The target was the sulfur relay protein TusB from Oceanospirillaceae.

Target sequence: MTLHVINKTPSNLPLYHRMLNGLSAGDGILLIEDAVYAGLSAHQALFEGLPIDIKLGALEADIQARGLTHRLSPTFTLVNDKAFVQLSCEHDKVVSWY

Starting nanobody, numbered sequentially along the chain: EVQLVESGGGLVQPGRSLTLSCAASGFTVSYQLMGWYRQAPGKQRELVALIRGKGTSYADSVKGRFTISRDNAKNSIYLQMNSLRPEDTALYYCAKAQLIFGPGSSITADYWGQGTQVTVSS

Co-folded model of the target and the binder:
Amino acid sequence: MTLHVINKTPSNLPLYHRMLNGLSAGDGILLIEDAVYAGLSAHQALFEGLPIDIKLGALEADIQARGLTHRLSPTFTLVNDKAFVQLSCEHDKVVSWY
Amino acid sequence: EVQLVESGGGLVQPGRSLTLSCAASGFTVSYQLMGWYRQAPGKQRELVALIRGKGTSYADSVKGRFTISRDNAKNSIYLQMNSLRPEDTALYYCAKAQLIFGPGSSITADYWGQGTQVTVSS
């Protein structure tokens, strides 16, 4: 299982498409920094067709810093810093999409 | 206040079909992880089907026979159950669920309905 970490805004569609095309069963996606904007409802089409077993998360600190706590789509789970460290340990690989 | 109200259960003969409905209030189902669970007498509650966005997932025992769906305008989810068998007899629950990031990643249900009884018998 691979944890995919992405930090670019959803306007970088080629980067998002490359990440999404690289998913395997049980993988996770974690939105960090400006990528947390992809967790808002305006961008749901990017993730709408993903298998149920793909985990979808957004880093809580980055959501909070941008005032987005009440705007995050229910598709995404908030992930705090401790949970992020733990997710990194649980996955076989961590791949960055920077 | 989150509420989930199931309906559509009943007594049916083997091989027949039923459609279960779940009306949600207090939240929007559109992008929420939602599920159907069932509990037969003396057994633990088990996951039957999940929906999130356009993605769906099914327990092996119902795959190909059951279909989960969502109507965003009615804020509802459905379970179409075809080719029913006596072992499908159970109390069926609609649930608002979450896929948990963390040790041993799992799905948990935050809220449940009261359930609707499905009995498959000759």
């Amino acid at each position: 299982m691979t944890l995919h970490v992405i930090n670019k805004t959803p306007s970088n569609l080629p980067l998002y498409h490359r990440m999404l095309n690289g998913l395997s069963a049980g993988d996770g996606i974690l939105l960090i920094e400006d990528a947390v904007y992809a967790g808002l409802s305006a961008h749901q089409a990017l993730f709408e067709g993903l298998p149920i077993d793909i985990k979808l998360g957004a880093l809580e600190a980055d959501i909070q810093a941008r005032g987005l706590t009440h705007r995050l789509s229910p598709t995404f789970t908030l992930v705090n810093d401790k949970a992020f460290v733990q997710l990194s340990c649980e996955h076989d690989k961590v791949v960055s999409w920077y | 206040e989150v509420q989930l109200v199931e309906s559509g259960g009943g007594l049916v003969q083997p091989g027949r079909s039923l459609t279960l409905s779940c009306a949600a209030s207090g939240f929007t189902v559109s992008y929420q992880l939602m599920g159907w669970y069932r509990q037969a007498p003396g057994k633990q509650r088990e996951l039957v089907a999940l929906i999130r966005g356009k993605g769906t997932s099914y327990a092996d025992s119902v795959k190909g026979r059951f279909t989960i769906s969502r109507d965003n305008a009615k804020n509802s989810i459905y379970l179409q159950m075809n080719s029913l068998r006596p072992e499908d007899t159970a109390l069926y629950y609609c649930a608002k669920a979450q896929l948990i990031f963390g040790p041993g990643s799992s799905i948990t249900a935050d809220y449940w309905g009261q359930g609707t009884q499905v009995t498959v018998s000759s």

All structures and binding effects here are computed estimates that would need testing at the bench.

The binder bearing I51L+R52Y was predicted to engage TusB far less tightly than the starting baseline, and had no reliable pose. In CDR2, Arg52 had hydrogen-bonded to the backbone of target Pro51, Ile52 and Ile54, while binder Ile51 only grazed the surface. Tyrosine cannot reproduce arginine's fan of donors, making R52Y the likelier culprit.

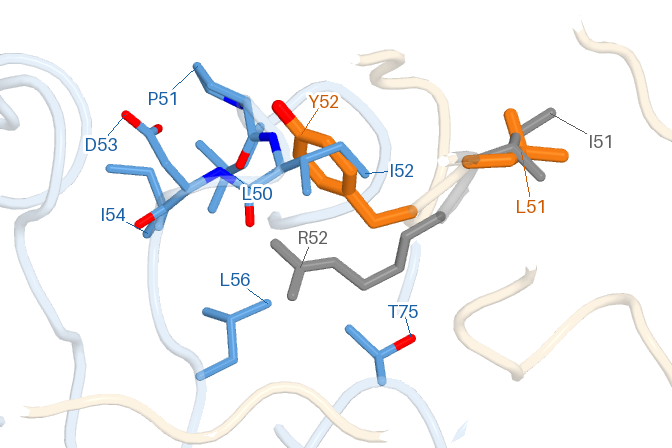
I51L+R52Y laid onto the baseline pose, with old side chains gray, new ones orange and target residues, including Pro51, Ile52 and Ile54, blue. Only one of the repeated predictions is pictured each time, with dashes for its possible hydrogen bonds; a bond that most other predictions lack is treated as absent in the text.

The next step assessed Y31H+S105T, which performed like the baseline in the model. His31 kept tyrosine's packing against target Gln44 and added a hydrogen bond to it, and Thr105 reached target Asp53. Hydrogen bonds to target Thr77 and Glu90 disappeared elsewhere, possibly cancelling those gains. Neither mutation was kept.

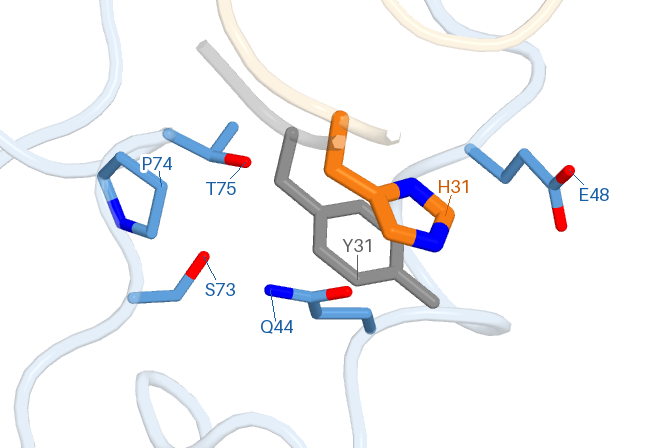
Y31H beside target Gln44, Pro74 and Thr75.

Predicted binding after R52A+G53N was much weaker, and the binder could not be placed with confidence. Alanine has nothing to replace Arg52's hydrogen bonds to the target backbone. Asparagine may also have strained the loop where Gly53 had skimmed target Glu48.

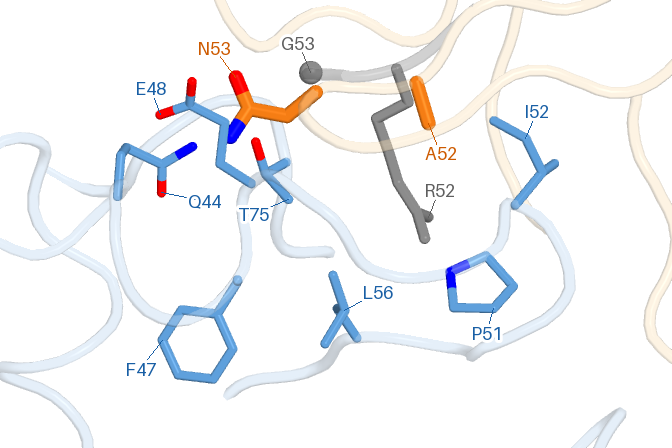
R52A+G53N overlaid on the baseline pose near target Glu48, Pro51 and Ile52.

The computed verdict on K54G+G104I was sharply reduced binding, without a dependable pose. Lys54 had lain against target Glu48 and formed a salt bridge with it, both of which need a side chain. In CDR3, isoleucine added bulk where the Gly104 backbone had bonded to target Glu90. Either change could have been responsible.

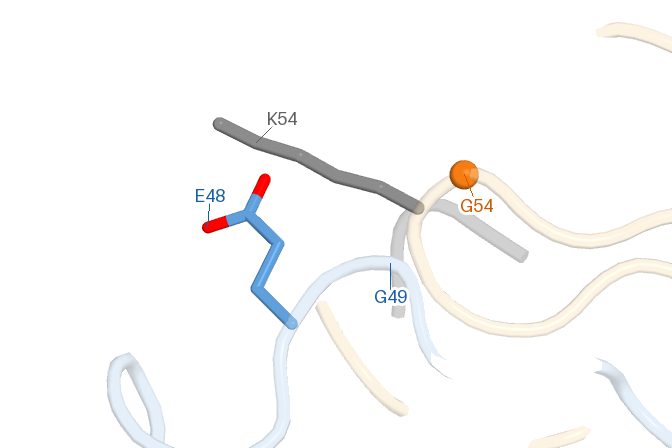
K54G next to target Glu48 and Gly49.

With Y31T+L33N+F101I+G102E engineered in, the nanobody was predicted to be a far looser partner. No convincing complex emerged. The mutations removed the rings that had rested on target Gln44 and on the patch around target Val79 and Leu87. They also put an acid near target Glu90, where repulsion is plausible, but these effects could not be separated.

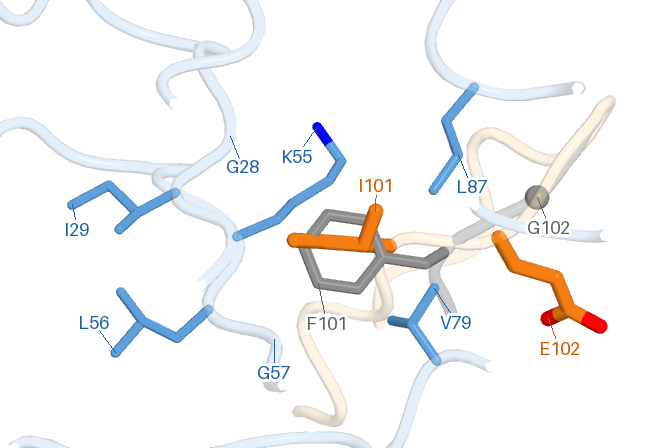
F101I+G102E with target Lys55, Val79 and Leu87.

Upon Q32Y+I51T, the complex was expected to form less readily, and its geometry was uncertain. Gln32 and Ile51 had only brushed target Pro74 and Ile52, respectively, so the contacts did not explain the drop. The starting design remained the baseline.

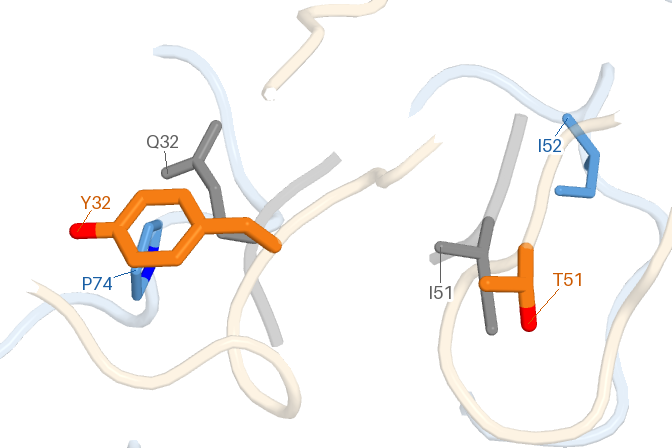
Q32Y+I51T near target Ile52 and Pro74.

The binder carrying G102S+G104R engaged the target more tightly in the prediction and became the new baseline. Ser102 made a backbone hydrogen bond to target Lys55, while Arg104 found no lasting partner. Bonds to target Thr77 and Glu90 were lost, as was binder Pro103's packing on target Gln86. The contacts hardly accounted for the gain, although replacing two glycines may have usefully stiffened CDR3.

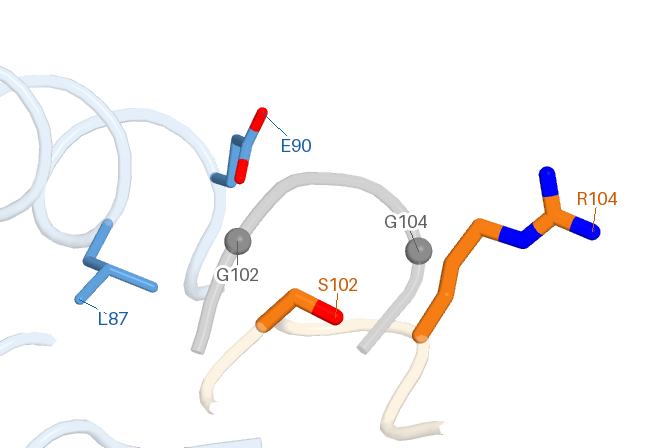
G102S+G104R beside target Leu87 and Glu90.

When Q32N+K54L was assessed, modelled binding roughly matched the baseline, which stayed in place. Asn32 settled against target Pro74. Leu54 gave up the salt bridge to target Glu48 but preserved the packing and the bond between their backbones, suggesting that the charge was dispensable.

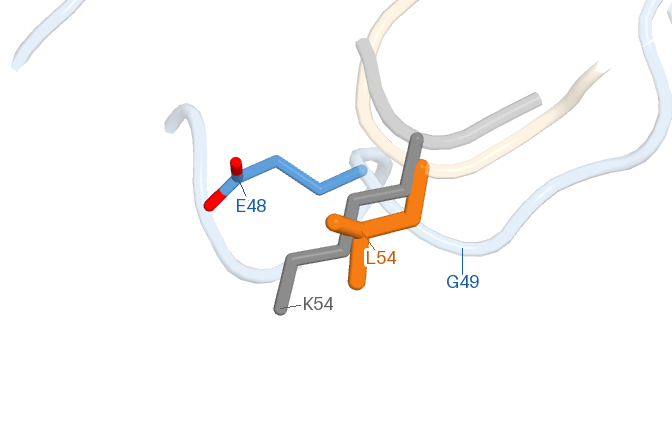
K54L with target Glu48 and Gly49.

Computed binding after Y31L+K54L was about the same, so this pair was also set aside. Leu31 lost a hydrogen bond that tyrosine had made to target Glu48, but lay against target Gln44 and Pro74 and kept its backbone bond to target Thr75. Leu54 covered target Glu48 and Gly49. Nonpolar packing seemed sufficient at both positions.

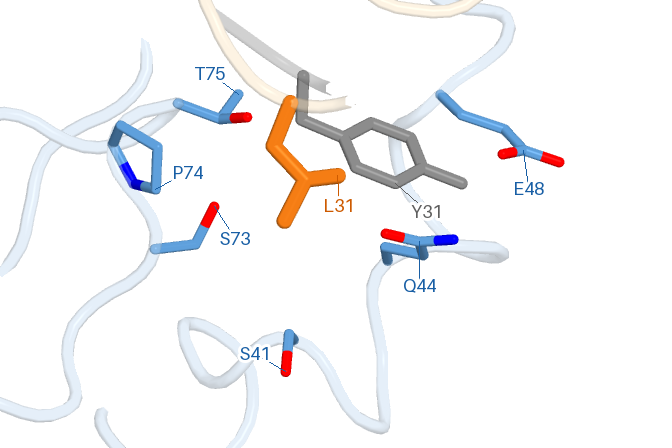
Y31L among target Gln44, Glu48, Pro74 and Thr75.

For Y31Q+S102L, the verdict was reduced predicted binding. Gln31 hydrogen-bonded to target Gln44 and Ser73 but lost the links to target Glu48 and Thr75. Leu102 traded the backbone bond to target Lys55 for packing on target Leu87, and neighboring Phe101 lost contact with target Leu3, Gly28 and Ile29. The new contacts apparently did not repay those losses.

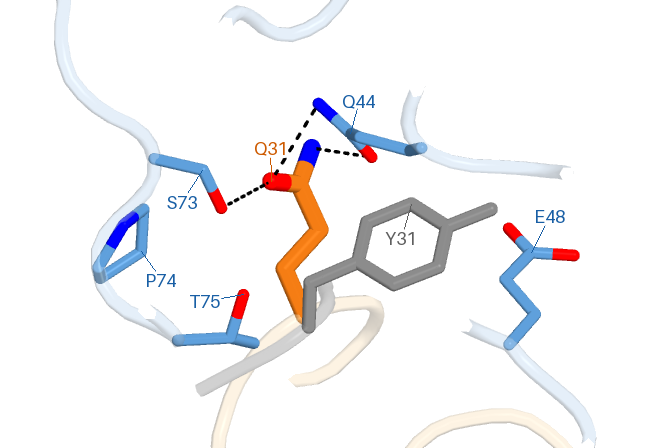
Y31Q near target Gln44, Ser73 and Thr75.

Engineering in G55S+T108I left the nanobody an essentially unchanged partner in the model, and the baseline stood. Ser55 added hydrogen bonds to the backbone of target Gly49 and Leu50, while position 108 stayed off the interface. Surface hydrogen bonds often gain little because they replace bonds to water.

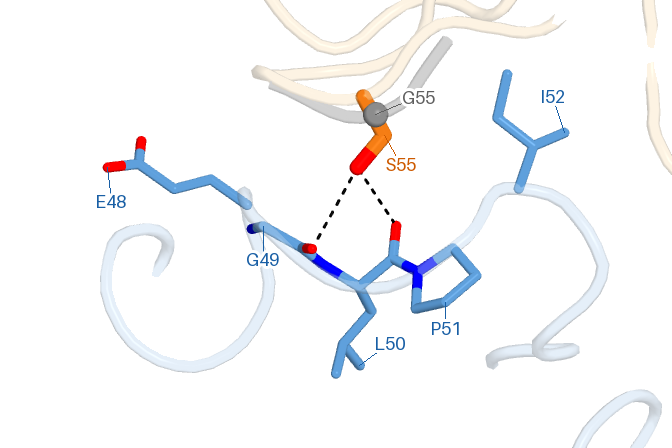
G55S beside target Gly49, Leu50 and Ile52.

Upon L99Q+I100P, the complex was predicted to form more readily, and both mutations were carried forward. Gln99 still lay against target Lys55, and its amide now bonded to the backbone of target Ile52. Pro100 made little contact but may have reshaped the loop: Ser102 switched its hydrogen bonding from target Lys55 to Glu90, Pro103 met target Met1, and Phe101 reached target Leu30. Neither mutation was tested alone.

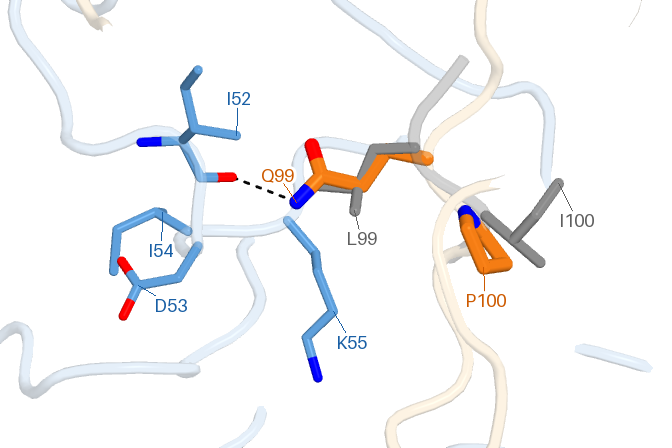
L99Q+I100P along target Ile52 through Lys55.

The binder bearing K54L+F101V+S106E+T108I was modelled as holding TusB more tightly and took over as the baseline. Leu54 again exchanged the salt bridge for packing on target Gly49, and binder Ser57 regained contact with target Ile52. Val101 covered much less than phenylalanine had, but kept target Lys55, Val79 and Leu87. Glu106 and Ile108 made no persistent contacts, and the source of the gain was unclear.

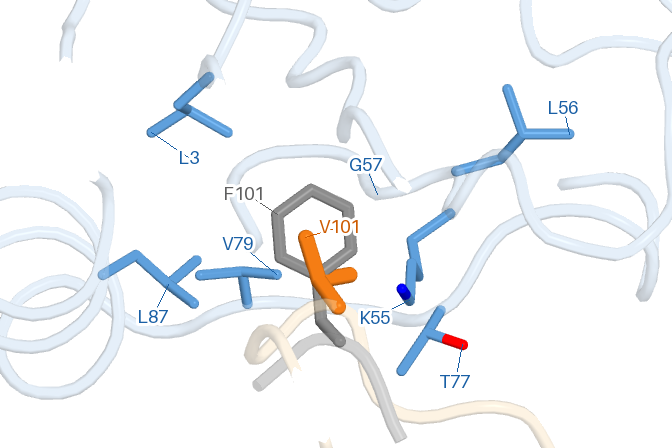
F101V facing target Lys55, Val79 and Leu87.

Assessed next, Y31L+T56M+P100Y+P103M fell far short of the baseline in predicted binding. Pro103 had nestled against target Met1, Glu90 and His91, whereas methionine only grazed that glutamate, and Ser102 lost its bond to it. Leu31 lost the backbone-to-backbone bond with target Thr75, while Met56 and Tyr100 offered little contact. Since Y31L had been tolerated earlier, removing both CDR3 prolines was a plausible cause.

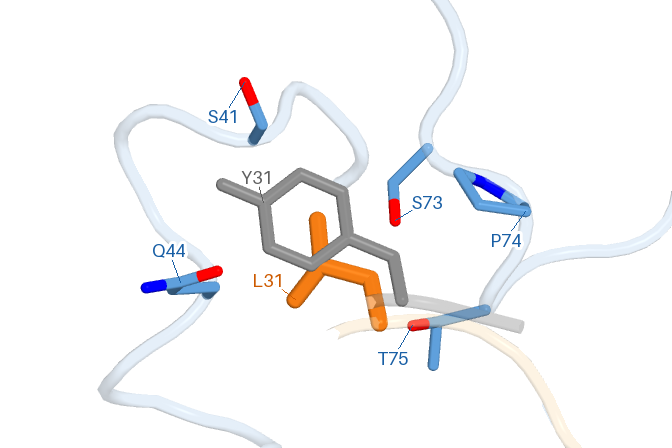
Y31L with target Gln44, Pro74 and Thr75.

Binding after R52M+S102Y was computed to be far weaker, with no trustworthy pose. Methionine approaches arginine's length but lacks its donors for the target backbone. Tyrosine may also have been too large for the spot where Ser102 had bonded to target Glu90.

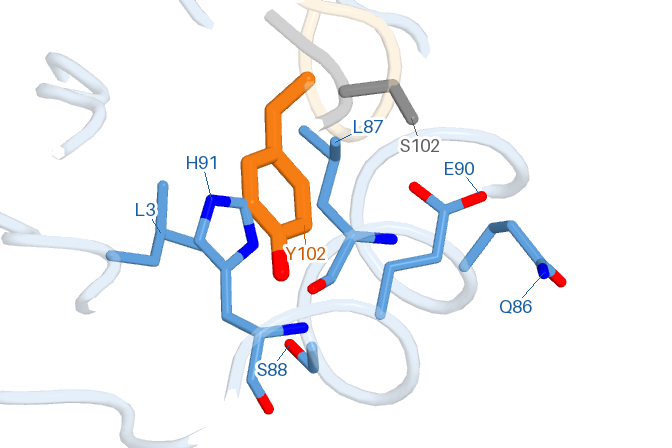
S102Y superimposed on the baseline pose near target Leu87, Glu90 and His91.

The model's verdict on L54K+Q99N+V101F+R104G was greatly reduced binding. Lys54 recovered its salt bridge to target Glu48, Phe101 its broad footprint, and Asn99 bonded to target Ile52 and Lys55. However, Ser102 let go of target Glu90, Ser57 left target Ile52, and Tyr31 lost its backbone pairing with target Thr75. Richer local contacts may have come at the expense of overall fit.

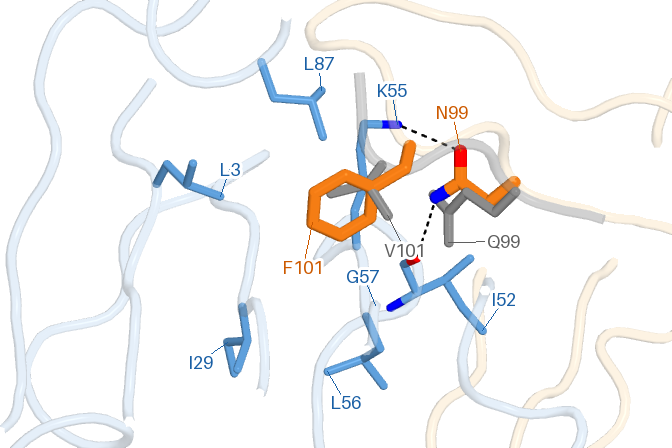
Q99N+V101F among target Ile52, Lys55 and Leu87.

With Y31L+Q32N+P100I+V101F built in, TusB was expected to find the nanobody a looser partner. Phe101 spread onto target Leu3, Gly28 and Ile29, and Asn32 met target Pro74, but Leu31 lost target Gln44 and the backbone pairing with target Thr75. Ser102 swung from target Glu90 back to Lys55, consistent with Pro100 having helped set the loop's shape.

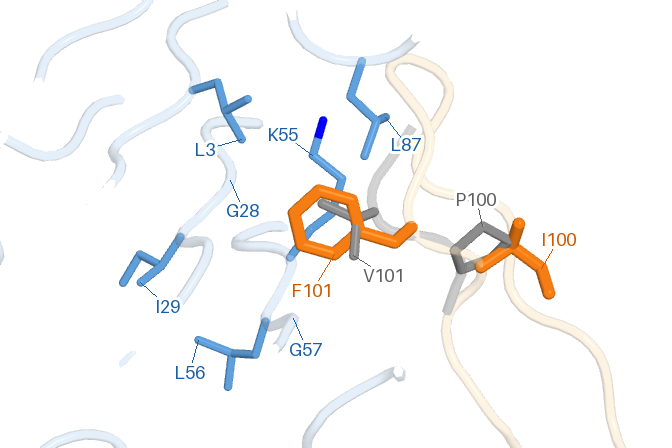
P100I+V101F near target Leu3, Ile29, Lys55 and Leu87.

Upon Y31N+G53H+L54M+S102E, the modelled complex formed far less readily and had no well-defined arrangement. Glu102 put a negative charge where serine had bonded to target Glu90, and Asn31 offered less surface for target Gln44 and Pro74. Both were plausible liabilities, though the CDR2 mutations beside target Glu48 could also have contributed.

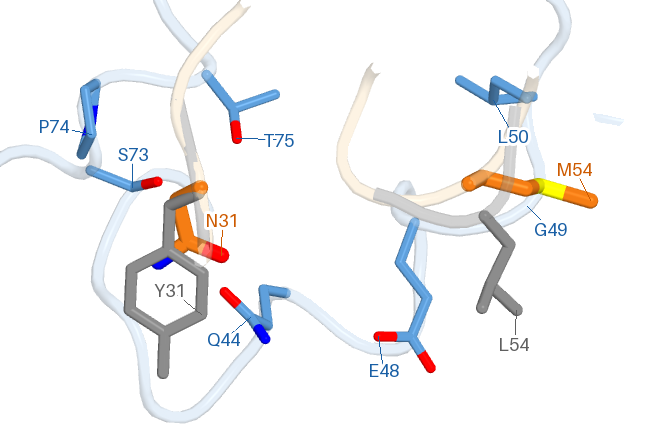
Y31N+L54M placed on the baseline pose with target Gln44, Glu48, Gly49 and Pro74.

The binder with L54K+Q99T+P103L+R104D was predicted to engage far less tightly than the baseline, and its placement was unresolved. Threonine was probably too short to copy Gln99's bond to target Ile52. Leucine replaced the proline that had rested on target Met1, Glu90 and His91, and Asp104 may have been repelled by that glutamate.

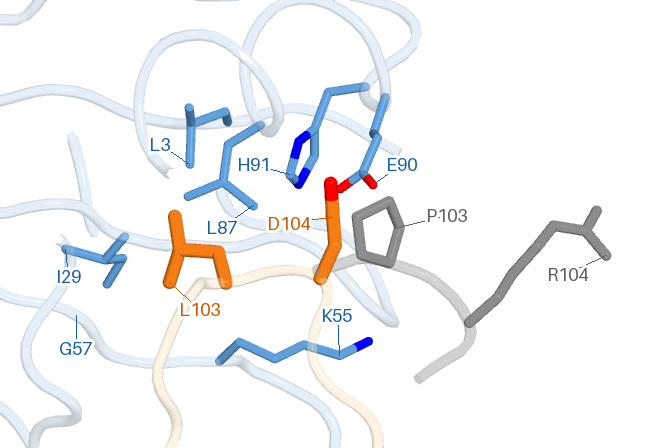
P103L+R104D laid onto the baseline pose near target Lys55, Glu90 and His91.

The best design therefore combined G102S+G104R, L99Q+I100P and K54L+F101V+S106E+T108I. It was predicted to bind far better than the starting nanobody, with a confidently modelled interface.

Final sequence: EVQLVESGGGLVQPGRSLTLSCAASGFTVSYQLMGWYRQAPGKQRELVALIRGLGTSYADSVKGRFTISRDNAKNSIYLQMNSLRPEDTALYYCAKAQQPVSPRSEIIADYWGQGTQVTVSS

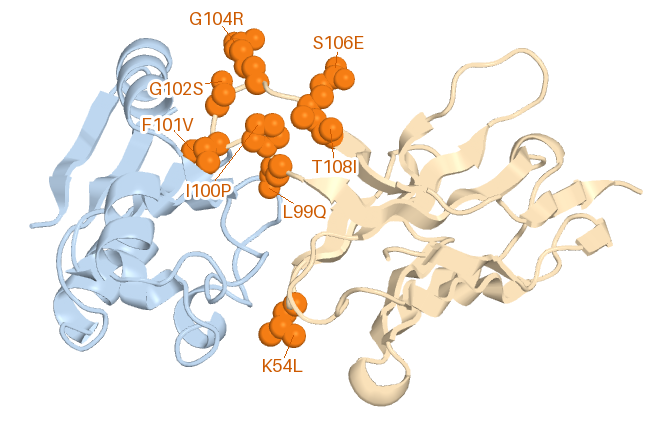
The final complex, with TusB pale blue, the nanobody pale orange and the mutated side chains as orange spheres.

Overall, the predictions favored a binder that hydrogen-bonded to TusB's exposed backbone from Pro51 to Ile54, using Arg52 and Gln99, with binder Leu50 and Ser57 packed around target Ile52. They favored Tyr31 against target Gln44, Pro74 and Thr75, although histidine and leucine were tolerated in earlier baselines. Binder position 54 seemed to need a side chain that packed on target Glu48, with charge optional.

In CDR3, the preferred combination was prolines at 100 and 103, a compact hydrophobic Val101 on target Val79 and Leu87, and a small polar Ser102 facing target Glu90. The predictions argued against replacing Arg52, removing those prolines, enlarging Gly53, or putting bulky or acidic residues at 102, though each of those lessons came from mutations made in combination.